The target is the UDP-N-acetylglucosamine transferase subunit ALG13 from Heterotrichida, possibly a single domain of it.

Target sequence: MSVFVTVGTTKFEELIKAIDTDEVLEALRDQGLTKVLCQIGNGEFTPESEFFRFSPSLDEFMENADLIISHAGAGSILEALRKNKKLIVVVNQKLMDNHQLEIAKELSDRNHLIMCENPDELSSAVRKLETAEIKPLPPSNTQELMQEIVDLLN

Starting minibinder sequence: SDEEIEELLDEIDRAARRGDRRALIEALAELAEVVFDEGEAFFSLYILDALERIASESNNPRVRRAAEVLSDEFEEILR

A model of the two together, with the target as the first chain:
Amino acid sequence: MSVFVTVGTTKFEELIKAIDTDEVLEALRDQGLTKVLCQIGNGEFTPESEFFRFSPSLDEFMENADLIISHAGAGSILEALRKNKKLIVVVNQKLMDNHQLEIAKELSDRNHLIMCENPDELSSAVRKLETAEIKPLPPSNTQELMQEIVDLLN
Amino acid sequence: SDEEIEELLDEIDRAARRGDRRALIEALAELAEVVFDEGEAFFSLYILDALERIASESNNPRVRRAAEVLSDEFEEILR
Repeated sequence: MSVFVTVGTTKFEELIKAIDTDEVLEALRDQGLTKVLCQIGNGEFTPESEFFRFSPSLDEFMENADLIISHAGAGSILEALRKNKKLIVVVNQKLMDNHQLEIAKELSDRNHLIMCENPDELSSAVRKLETAEIKPLPPSNTQELMQEIVDLLN
Repeated sequence: SDEEIEELLDEIDRAARRGDRRALIEALAELAEVVFDEGEAFFSLYILDALERIASESNNPRVRRAAEVLSDEFEEILR
């Protein structure tokens, strides 16, 4: 089984360093998650695991993964949940504005993902997968409203 | 509150019908603030999802571009 780790367009070296530790890799391996691929962006730290920096699309990487470990970007969260993937969201504590934290916390409270508030706690978050009951996002009627709004602008 | 959100959605609709992009952007920004203040921040994810789907799926290039611009601006508000 495979893990896709992504930092999107951010520089989140602490996440990439955390995934590269024996504690996290052992926690993943104990659940059969033995293949790790990291999308690391512009970070200078390079993990021992397989990695790349950028791709025009992350769609196939997310589709092929059994677990996604992601920064707290709304776009990344949305893409993973749209694909019904198991998702751990790791908060970057160096960011001052945490609207993304509020989104991640609310989704975690509803069992749609596991929130990891600190990269240092990533192994514990991975172990929570053993007992987690992850629920898919319910469908939403917002699509029709936003379609009408966009159509009206032109 | 739910009432405040409904009023903002009504203002968004009215601003869009007038073609008032400044009023629309301001109402979207205020909606994001109200949603975060009331602990319903995941609602913003549904709005973003809708805009991204319109930007990728619409058959009308002008609609796609409008949705793409709004999606980018709304995602910035969520940051």

All structures and effects on binding described here were computed, and none was measured in an experiment.

The first step made three substitutions in the binder's third helix: Tyr46Arg, Ala50Phe and Arg53Thr. Tyr46 had hydrogen-bonded to the backbone of the target's Pro138 and rested against Ser140 and Thr142. Ala50 lay against target Thr142, Gln143 and Met146, while Arg53 touched Gln143 near the like-charged Arg82. The combination ranked worse than the starting design and gave no reliable pose. Phenylalanine may have been too large for alanine's place, though any of the three could have been responsible.

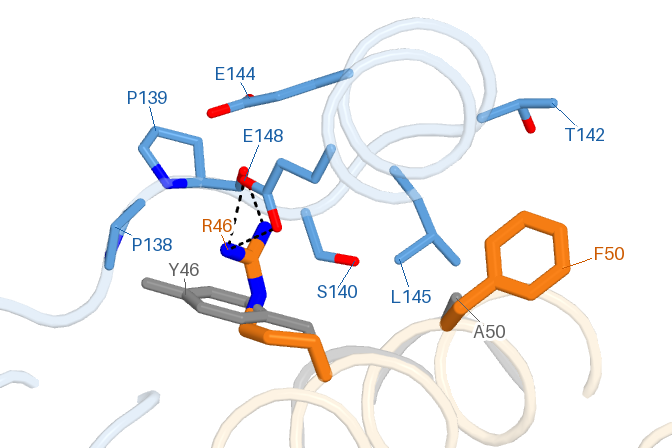
Tyr46Arg and Ala50Phe near target Pro138, Ser140 and Thr142, with old side chains gray, new ones orange and target residues blue. In every panel, a dashed line is a polar contact in that particular model; the text counts only contacts that most of the models share.

Back on the starting design, the second step combined Arg21Lys, Phe36Leu and Ala66Pro. In the binder's second helix, Arg21 had contacted target Leu153, and Phe36 had covered His99, Glu102 and Ile103. Ala66, in the fourth helix, only grazed target Val150 and Asn154. Together they were predicted to be strongly deleterious, and the binder could not be placed with confidence. Proline disrupts a helix's backbone hydrogen bonding, which made Ala66Pro a natural suspect.

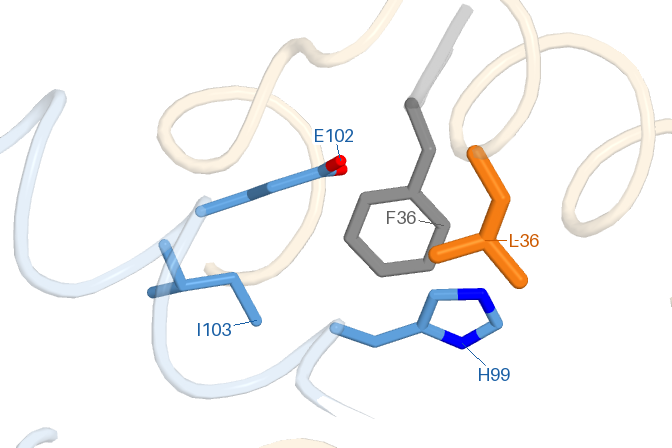
Phe36Leu, laid onto the earlier pose, beside target His99, Glu102 and Ile103.

Next came Phe36Tyr with Ile47Tyr, replacing the binder's ring on target His99, Glu102 and Ile103 and its branched side chain on Thr142 and Met146. This pair ranked far worse, with no dependable model of the complex. Both substitutions added bulk and a hydroxyl where the partners already met, so crowding was plausible at either site.

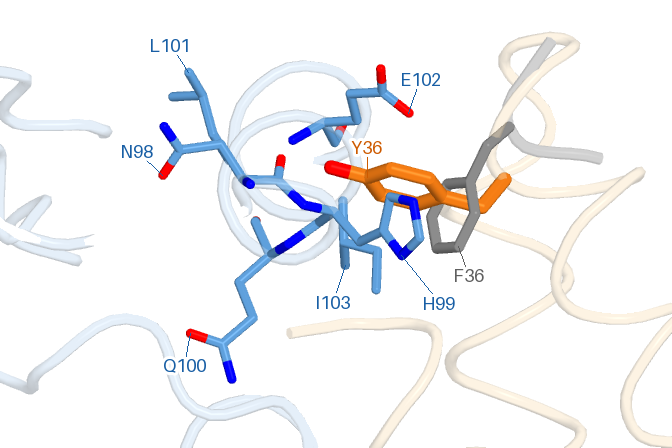
Phe36Tyr, laid onto the earlier pose, near target His99, Glu102 and Ile103.

Step four tested Arg79Phe alone, at the binder's C-terminus, where arginine had brushed target His99 and Gln100. The substitution was predicted to be deleterious, and the pose became uncertain. Such faint original contacts did not explain the loss, although this end of the chain might prefer a polar side chain.

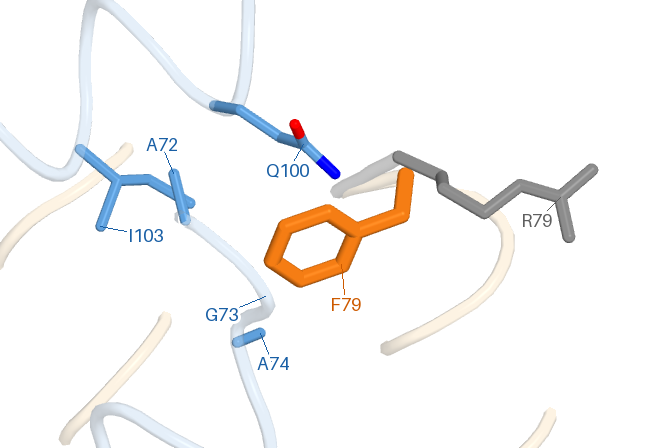
Arg79Phe near target Ala74, Gln100 and Ile103.

Tyr46Phe, Leu48Tyr and Ile77Met made up the fifth step. The binder's Tyr46 had its hydrogen bond to the target's Pro138 backbone, Leu48 lightly touched Ala74 and Leu78, and the backbone of Ile77 bonded to His99. The variant ranked much worse and had no trustworthy pose. Position 46 had lost its polar group and position 48 had grown, and either might have mattered.

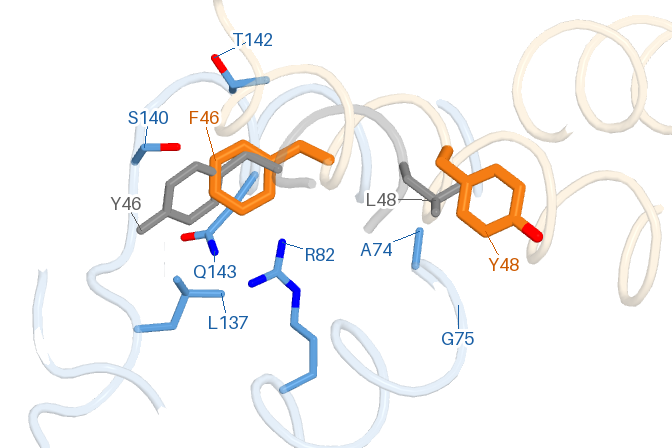
Tyr46Phe and Leu48Tyr among target Ala74, Arg82, Ser140 and Thr142.

The sixth step paired Phe36Arg with Phe42Tyr. Phe36 sat on the target's His99, Glu102 and Ile103, while Phe42 lay against Leu107 and Arg110 and made a backbone hydrogen bond to Glu106. The predicted effect was severely deleterious, leaving no clear placement for the binder. Putting a charge and a hydroxyl into partly nonpolar contacts may have cost too much in lost hydration.

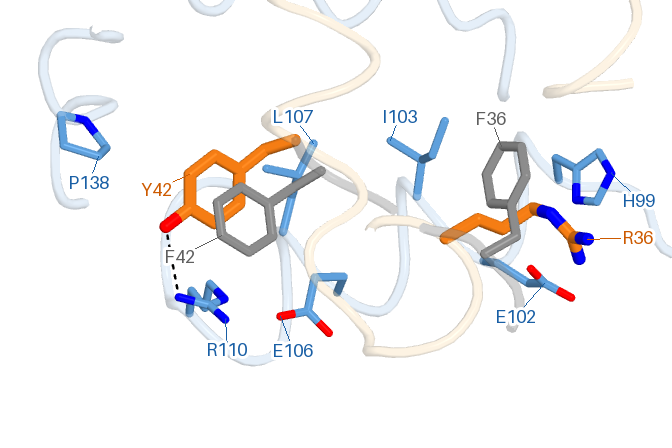
Phe42Tyr and Phe36Arg facing target His99, Glu102, Glu106, Leu107 and Arg110.

Step seven was the single substitution Leu45Phe, at a third-helix residue that nestled against target Ala74 and Leu78. It ranked far worse, and no convincing complex emerged. Because both side chains are hydrophobic, the likely problem was shape, with a broad, rigid ring unable to fit where leucine had.

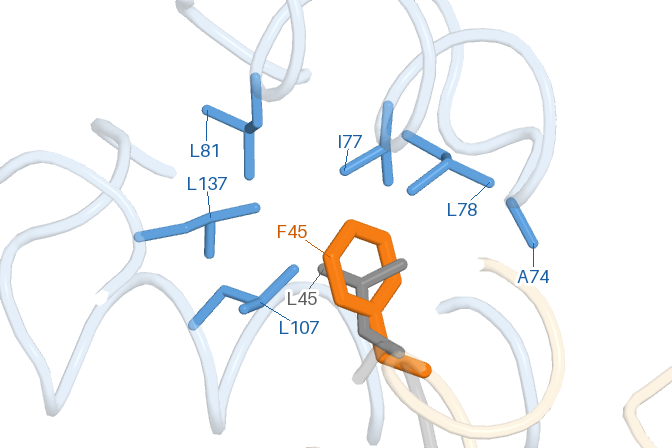
Leu45Phe among target Ala74, Ile77, Leu78 and Leu107.

The eighth step brought together Leu9Thr, Leu48Lys and Arg62His. All three binder residues had made only glancing contacts: Leu9 with target Leu145, Leu48 with Ala74 and Leu78, and Arg62 with Asn154. The set was predicted to be highly deleterious, and its pose was unresolved. The old contacts offered little explanation, though the leucines may also have supported the binder's own fold.

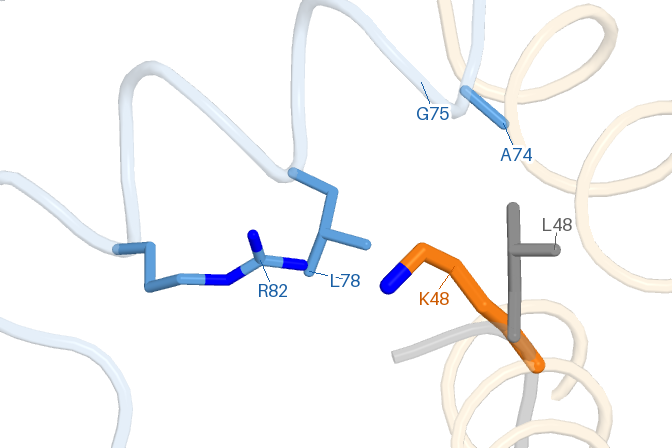
Leu48Lys, laid onto the earlier pose, near target Ala74, Leu78 and Arg82.

In step nine, Asp13Arg accompanied Glu52Leu. Asp13, in the binder's first helix, had scarcely reached target Leu152, and Glu52, in the third, had formed a salt bridge with Arg82. This variant ranked better and became the working design. Arg13 formed a salt bridge with target Glu148 and lay along Ile149, while binder Ala16 gained contact with Leu153. Leu52 gave up the old salt bridge and only skimmed Leu78. Arginine's reach and positive charge offered the likelier explanation, but neither substitution was tested alone.

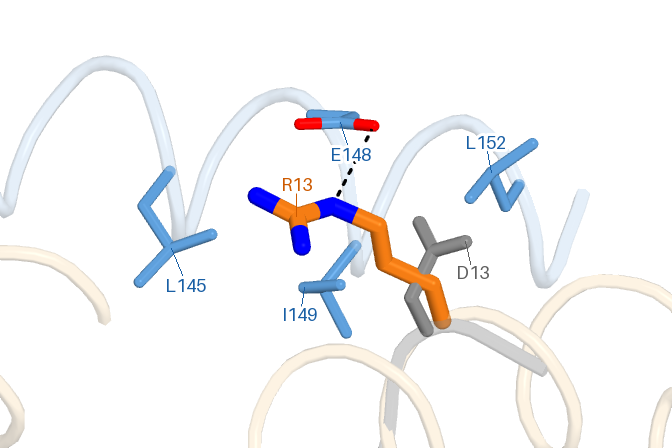
Asp13Arg beside target Leu145, Glu148, Ile149 and Leu152.

On that working design, step ten introduced Leu48Phe and Leu51Phe, where the binder's leucines touched target Ala74 and Met146, respectively. The pair ranked far worse and yielded no credible pose. As at position 45, aromatic rings may have been too bulky for this stretch of the third helix.

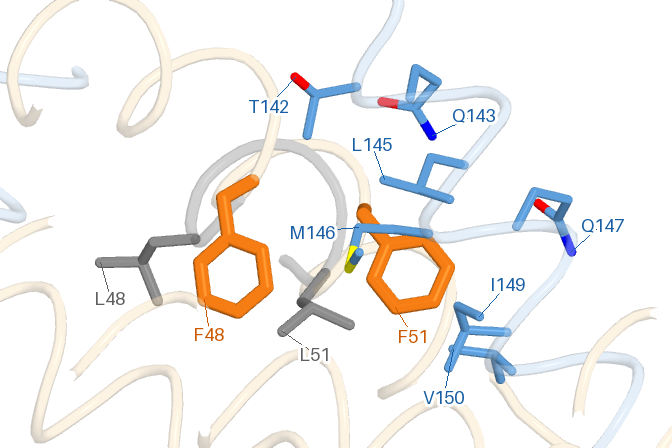
Leu51Phe and Leu48Phe, laid onto the earlier pose, with target Thr142, Met146 and Ile149.

Step eleven was Gly39Arg, in the loop before the binder's third helix, where the glycine backbone hydrogen-bonded to target Arg110. It was predicted to be strongly deleterious, with the binding mode left uncertain. Glycine allows backbone angles that other residues resist, so the turn may have depended on it. The new charge might also have been repelled by Arg110.

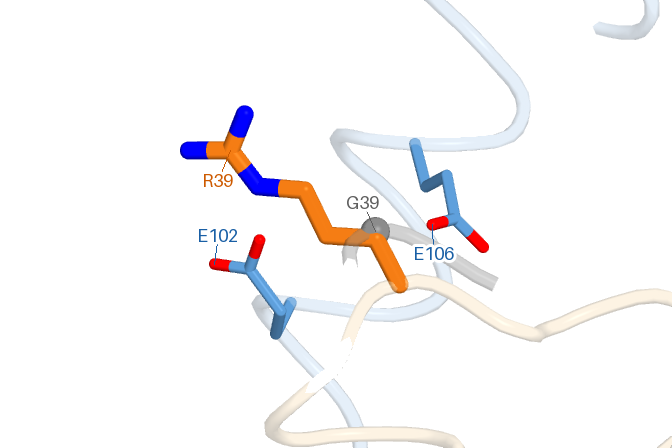
Gly39Arg, laid onto the earlier pose, near target Glu102 and Glu106.

The twelfth step combined Glu3Pro, Ala50Ser and Ile54Glu. Binder Glu3 had no lasting contact with the target, Ala50 met Gln143 and Met146, and Ile54 lay across Met146, Gln147 and Val150. The result ranked much worse. Pro3 stayed clear of the target, but the binder shifted, with Ser50 hydrogen-bonding to target Arg82 and Ser140, and Glu54 to Thr142. Binder Arg13 lost its salt bridge, and Glu40 came near the like-charged target Glu106. The new hydrogen bonds apparently could not make up for the lost nonpolar packing around Met146.

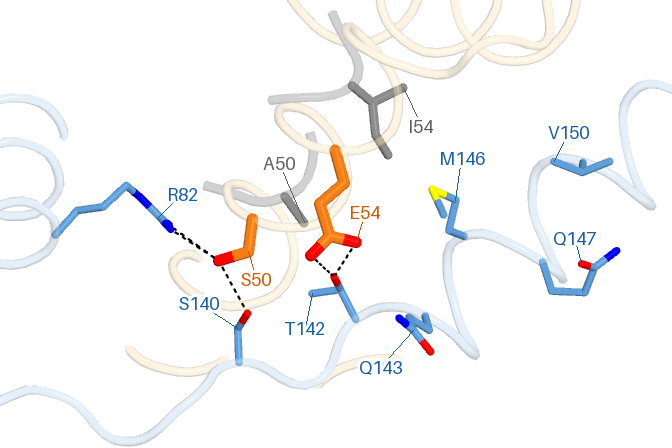
Ala50Ser and Ile54Glu with target Arg82, Ser140, Thr142, Met146 and Val150.

Phe36Tyr returned in step thirteen, now with Leu51Gln. The binder's Phe36 still rested on target His99, Glu102 and Ile103, and Leu51 on Met146. Again the prediction was strongly deleterious, without a settled pose. Glutamine probably suited methionine's nonpolar surface poorly, although tyrosine at 36 had now appeared in two poorly ranked variants and could equally have been the cause.

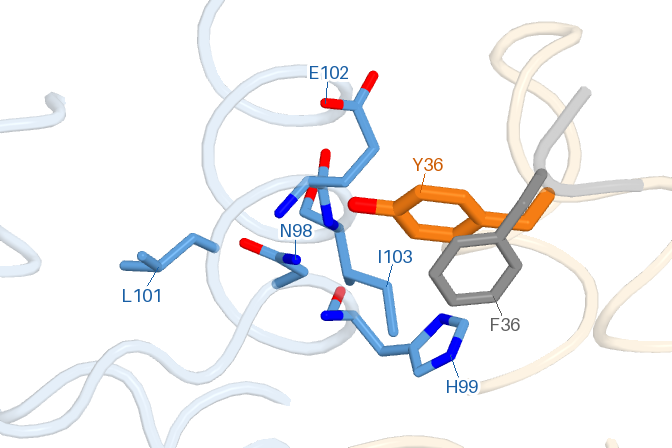
Phe36Tyr, laid onto the earlier pose, beside target Asn98, His99, Glu102 and Ile103.

Step fourteen made Leu24Ile, Tyr46Gln and Arg79Asn. Binder Leu24 had contacted target Ile149 and Leu153, Tyr46 had bonded to the Pro138 backbone beside Ser140 and Thr142, and Arg79 had grazed Asp97, His99 and Gln100. The trio was predicted to be beneficial, and all three were carried into the working design. Ile24 kept only the Leu153 contact. Gln46 hydrogen-bonded through its own backbone to target Ser140 and Thr142, and Asn79 bonded to the backbone of Ala74. Binder Phe42 also reached target Leu137, while Gly39 lost its bond to Arg110. Smaller polar residues at 46 and 79 may have let the binder settle closer, though the credit could not be divided.

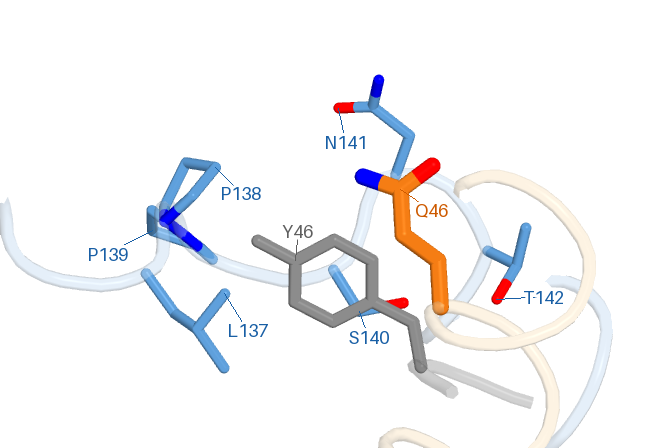
Tyr46Gln along target Leu137, Pro138, Ser140 and Thr142.

The fifteenth step applied Phe36Leu alone, with the binder's ring now touching target His99 and Glu102. It ranked far better, and Leu36 joined the working design. Leucine touched the same residues, so the contacts alone did not explain the gain. A smaller nonpolar side chain may simply have fitted more easily, consistent with the poor showing of variants carrying tyrosine or arginine here. The same substitution had been part of step two, where its companions or the different background had presumably masked any benefit.

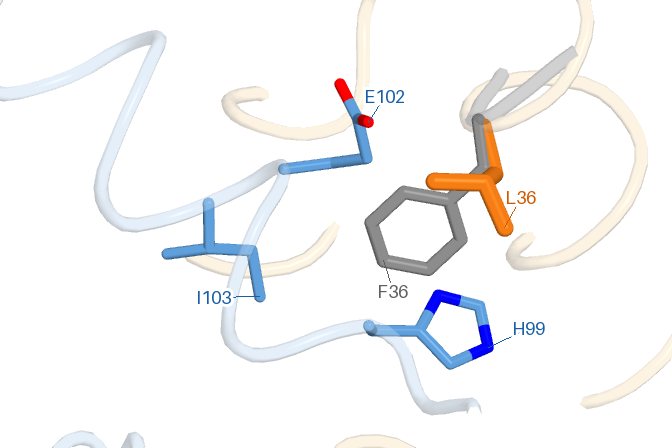
Phe36Leu against target His99, Glu102 and Ile103.

Step sixteen repeated Gly39Arg on this background, in which the binder's glycine only brushed target Glu106. Once more it ranked far worse. Arg39 made just marginal contact with target Glu106 and Arg110, while binder Ala41 lost Glu102 and Leu45 lost Ile103. Since the substitution had fared badly with or without the original bond to Arg110, a turn that needed glycine seemed the better explanation.

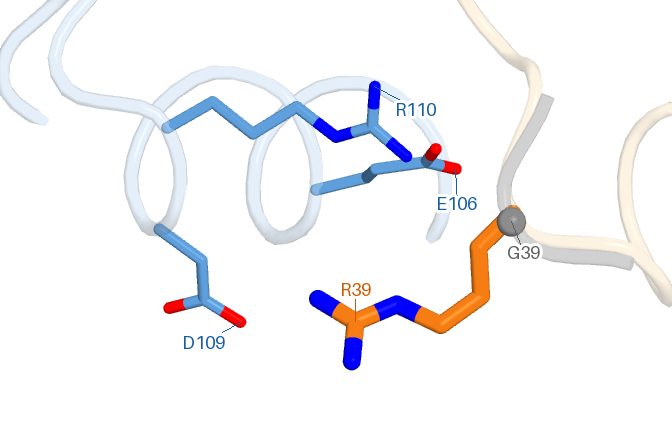
Gly39Arg near target Glu106, Asp109 and Arg110, with the old binder laid onto the new pose.

Ile47Val, Ala50Gly and Leu52Lys formed step seventeen. Binder Ile47 had pressed on target Thr142 and Met146, Ala50 on Gln143 and Met146, and Leu52 had skimmed Leu78 and Arg82. These were predicted to be very deleterious. Lys52 settled against target Leu78, but Val47 lost Thr142, Gly50 kept only faint contacts, and binder Ile54 came away from Val150. Trimming side chains probably loosened the packing, and glycine may also have weakened the helix.

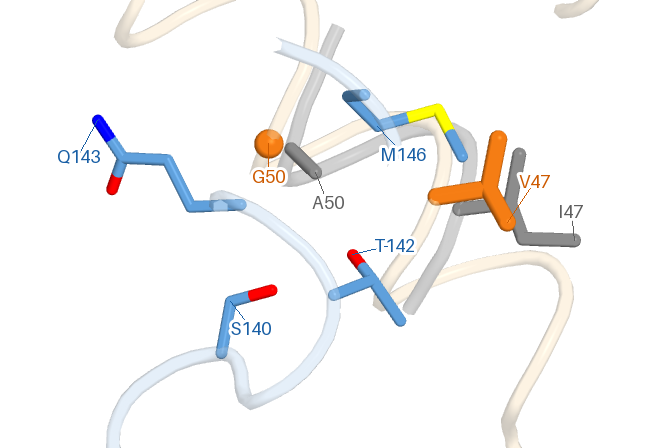
Ala50Gly and Ile47Val facing target Ser140, Thr142, Gln143 and Met146.

Step eighteen tried Asp49Glu, lengthening a binder side chain that touched target Leu78 and formed a salt bridge with Arg82. It ranked worse than the working design. Glu49 kept the Leu78 contact but lost the salt bridge, suggesting that the extra methylene carried the charge out of position.

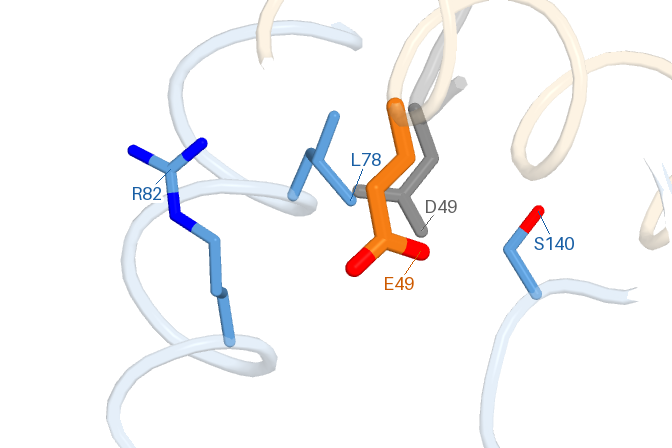
Asp49Glu beside target Leu78, Arg82 and Ser140.

The best design overall was therefore the one from step fifteen, carrying Asp13Arg, Leu24Ile, Phe36Leu, Tyr46Gln, Glu52Leu and Arg79Asn. It ranked far better than the start, and its interface was predicted with confidence.

Final minibinder sequence: SDEEIEELLDEIRRAARRGDRRAIIEALAELAEVVLDEGEAFFSLQILDALLRIASESNNPRVRRAAEVLSDEFEEILN

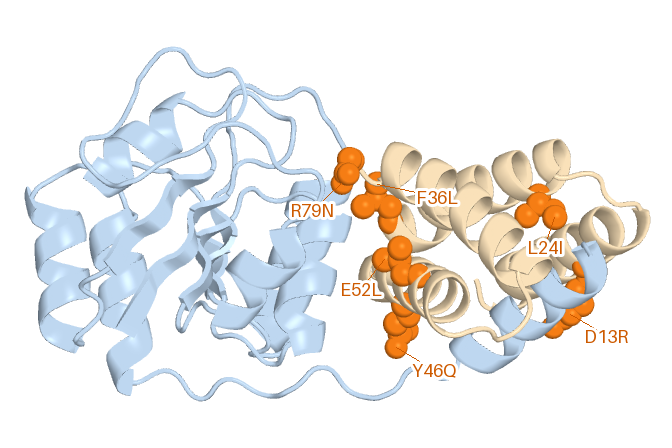
The whole final complex, with the target pale blue, the binder pale orange and the side chains that differ from the start as orange spheres.

For this target, the predictions favored a closely fitted, largely nonpolar third helix in the binder. Phe42 lay against target Leu107, Arg110 and Leu137, Leu45 and Leu48 met Ala74 and Leu78, and Ile47, Ala50, Leu51 and Ile54 surrounded Met146. The first and second helices covered target Ile149, Leu152 and Leu153. The clearest preferences, each from a single substitution, were leucine over phenylalanine at binder positions 36 and 45, glycine over arginine at 39, and aspartate over glutamate at 49, opposite target Arg82. With less certainty, because they arrived in combinations, the predictions also favored arginine at 13, facing target Glu148, and modest, uncharged polar residues at 46 and 79. They argued against adding aromatic bulk to the third helix, shrinking or polarizing the side chains around target Met146, and placing proline within a helix.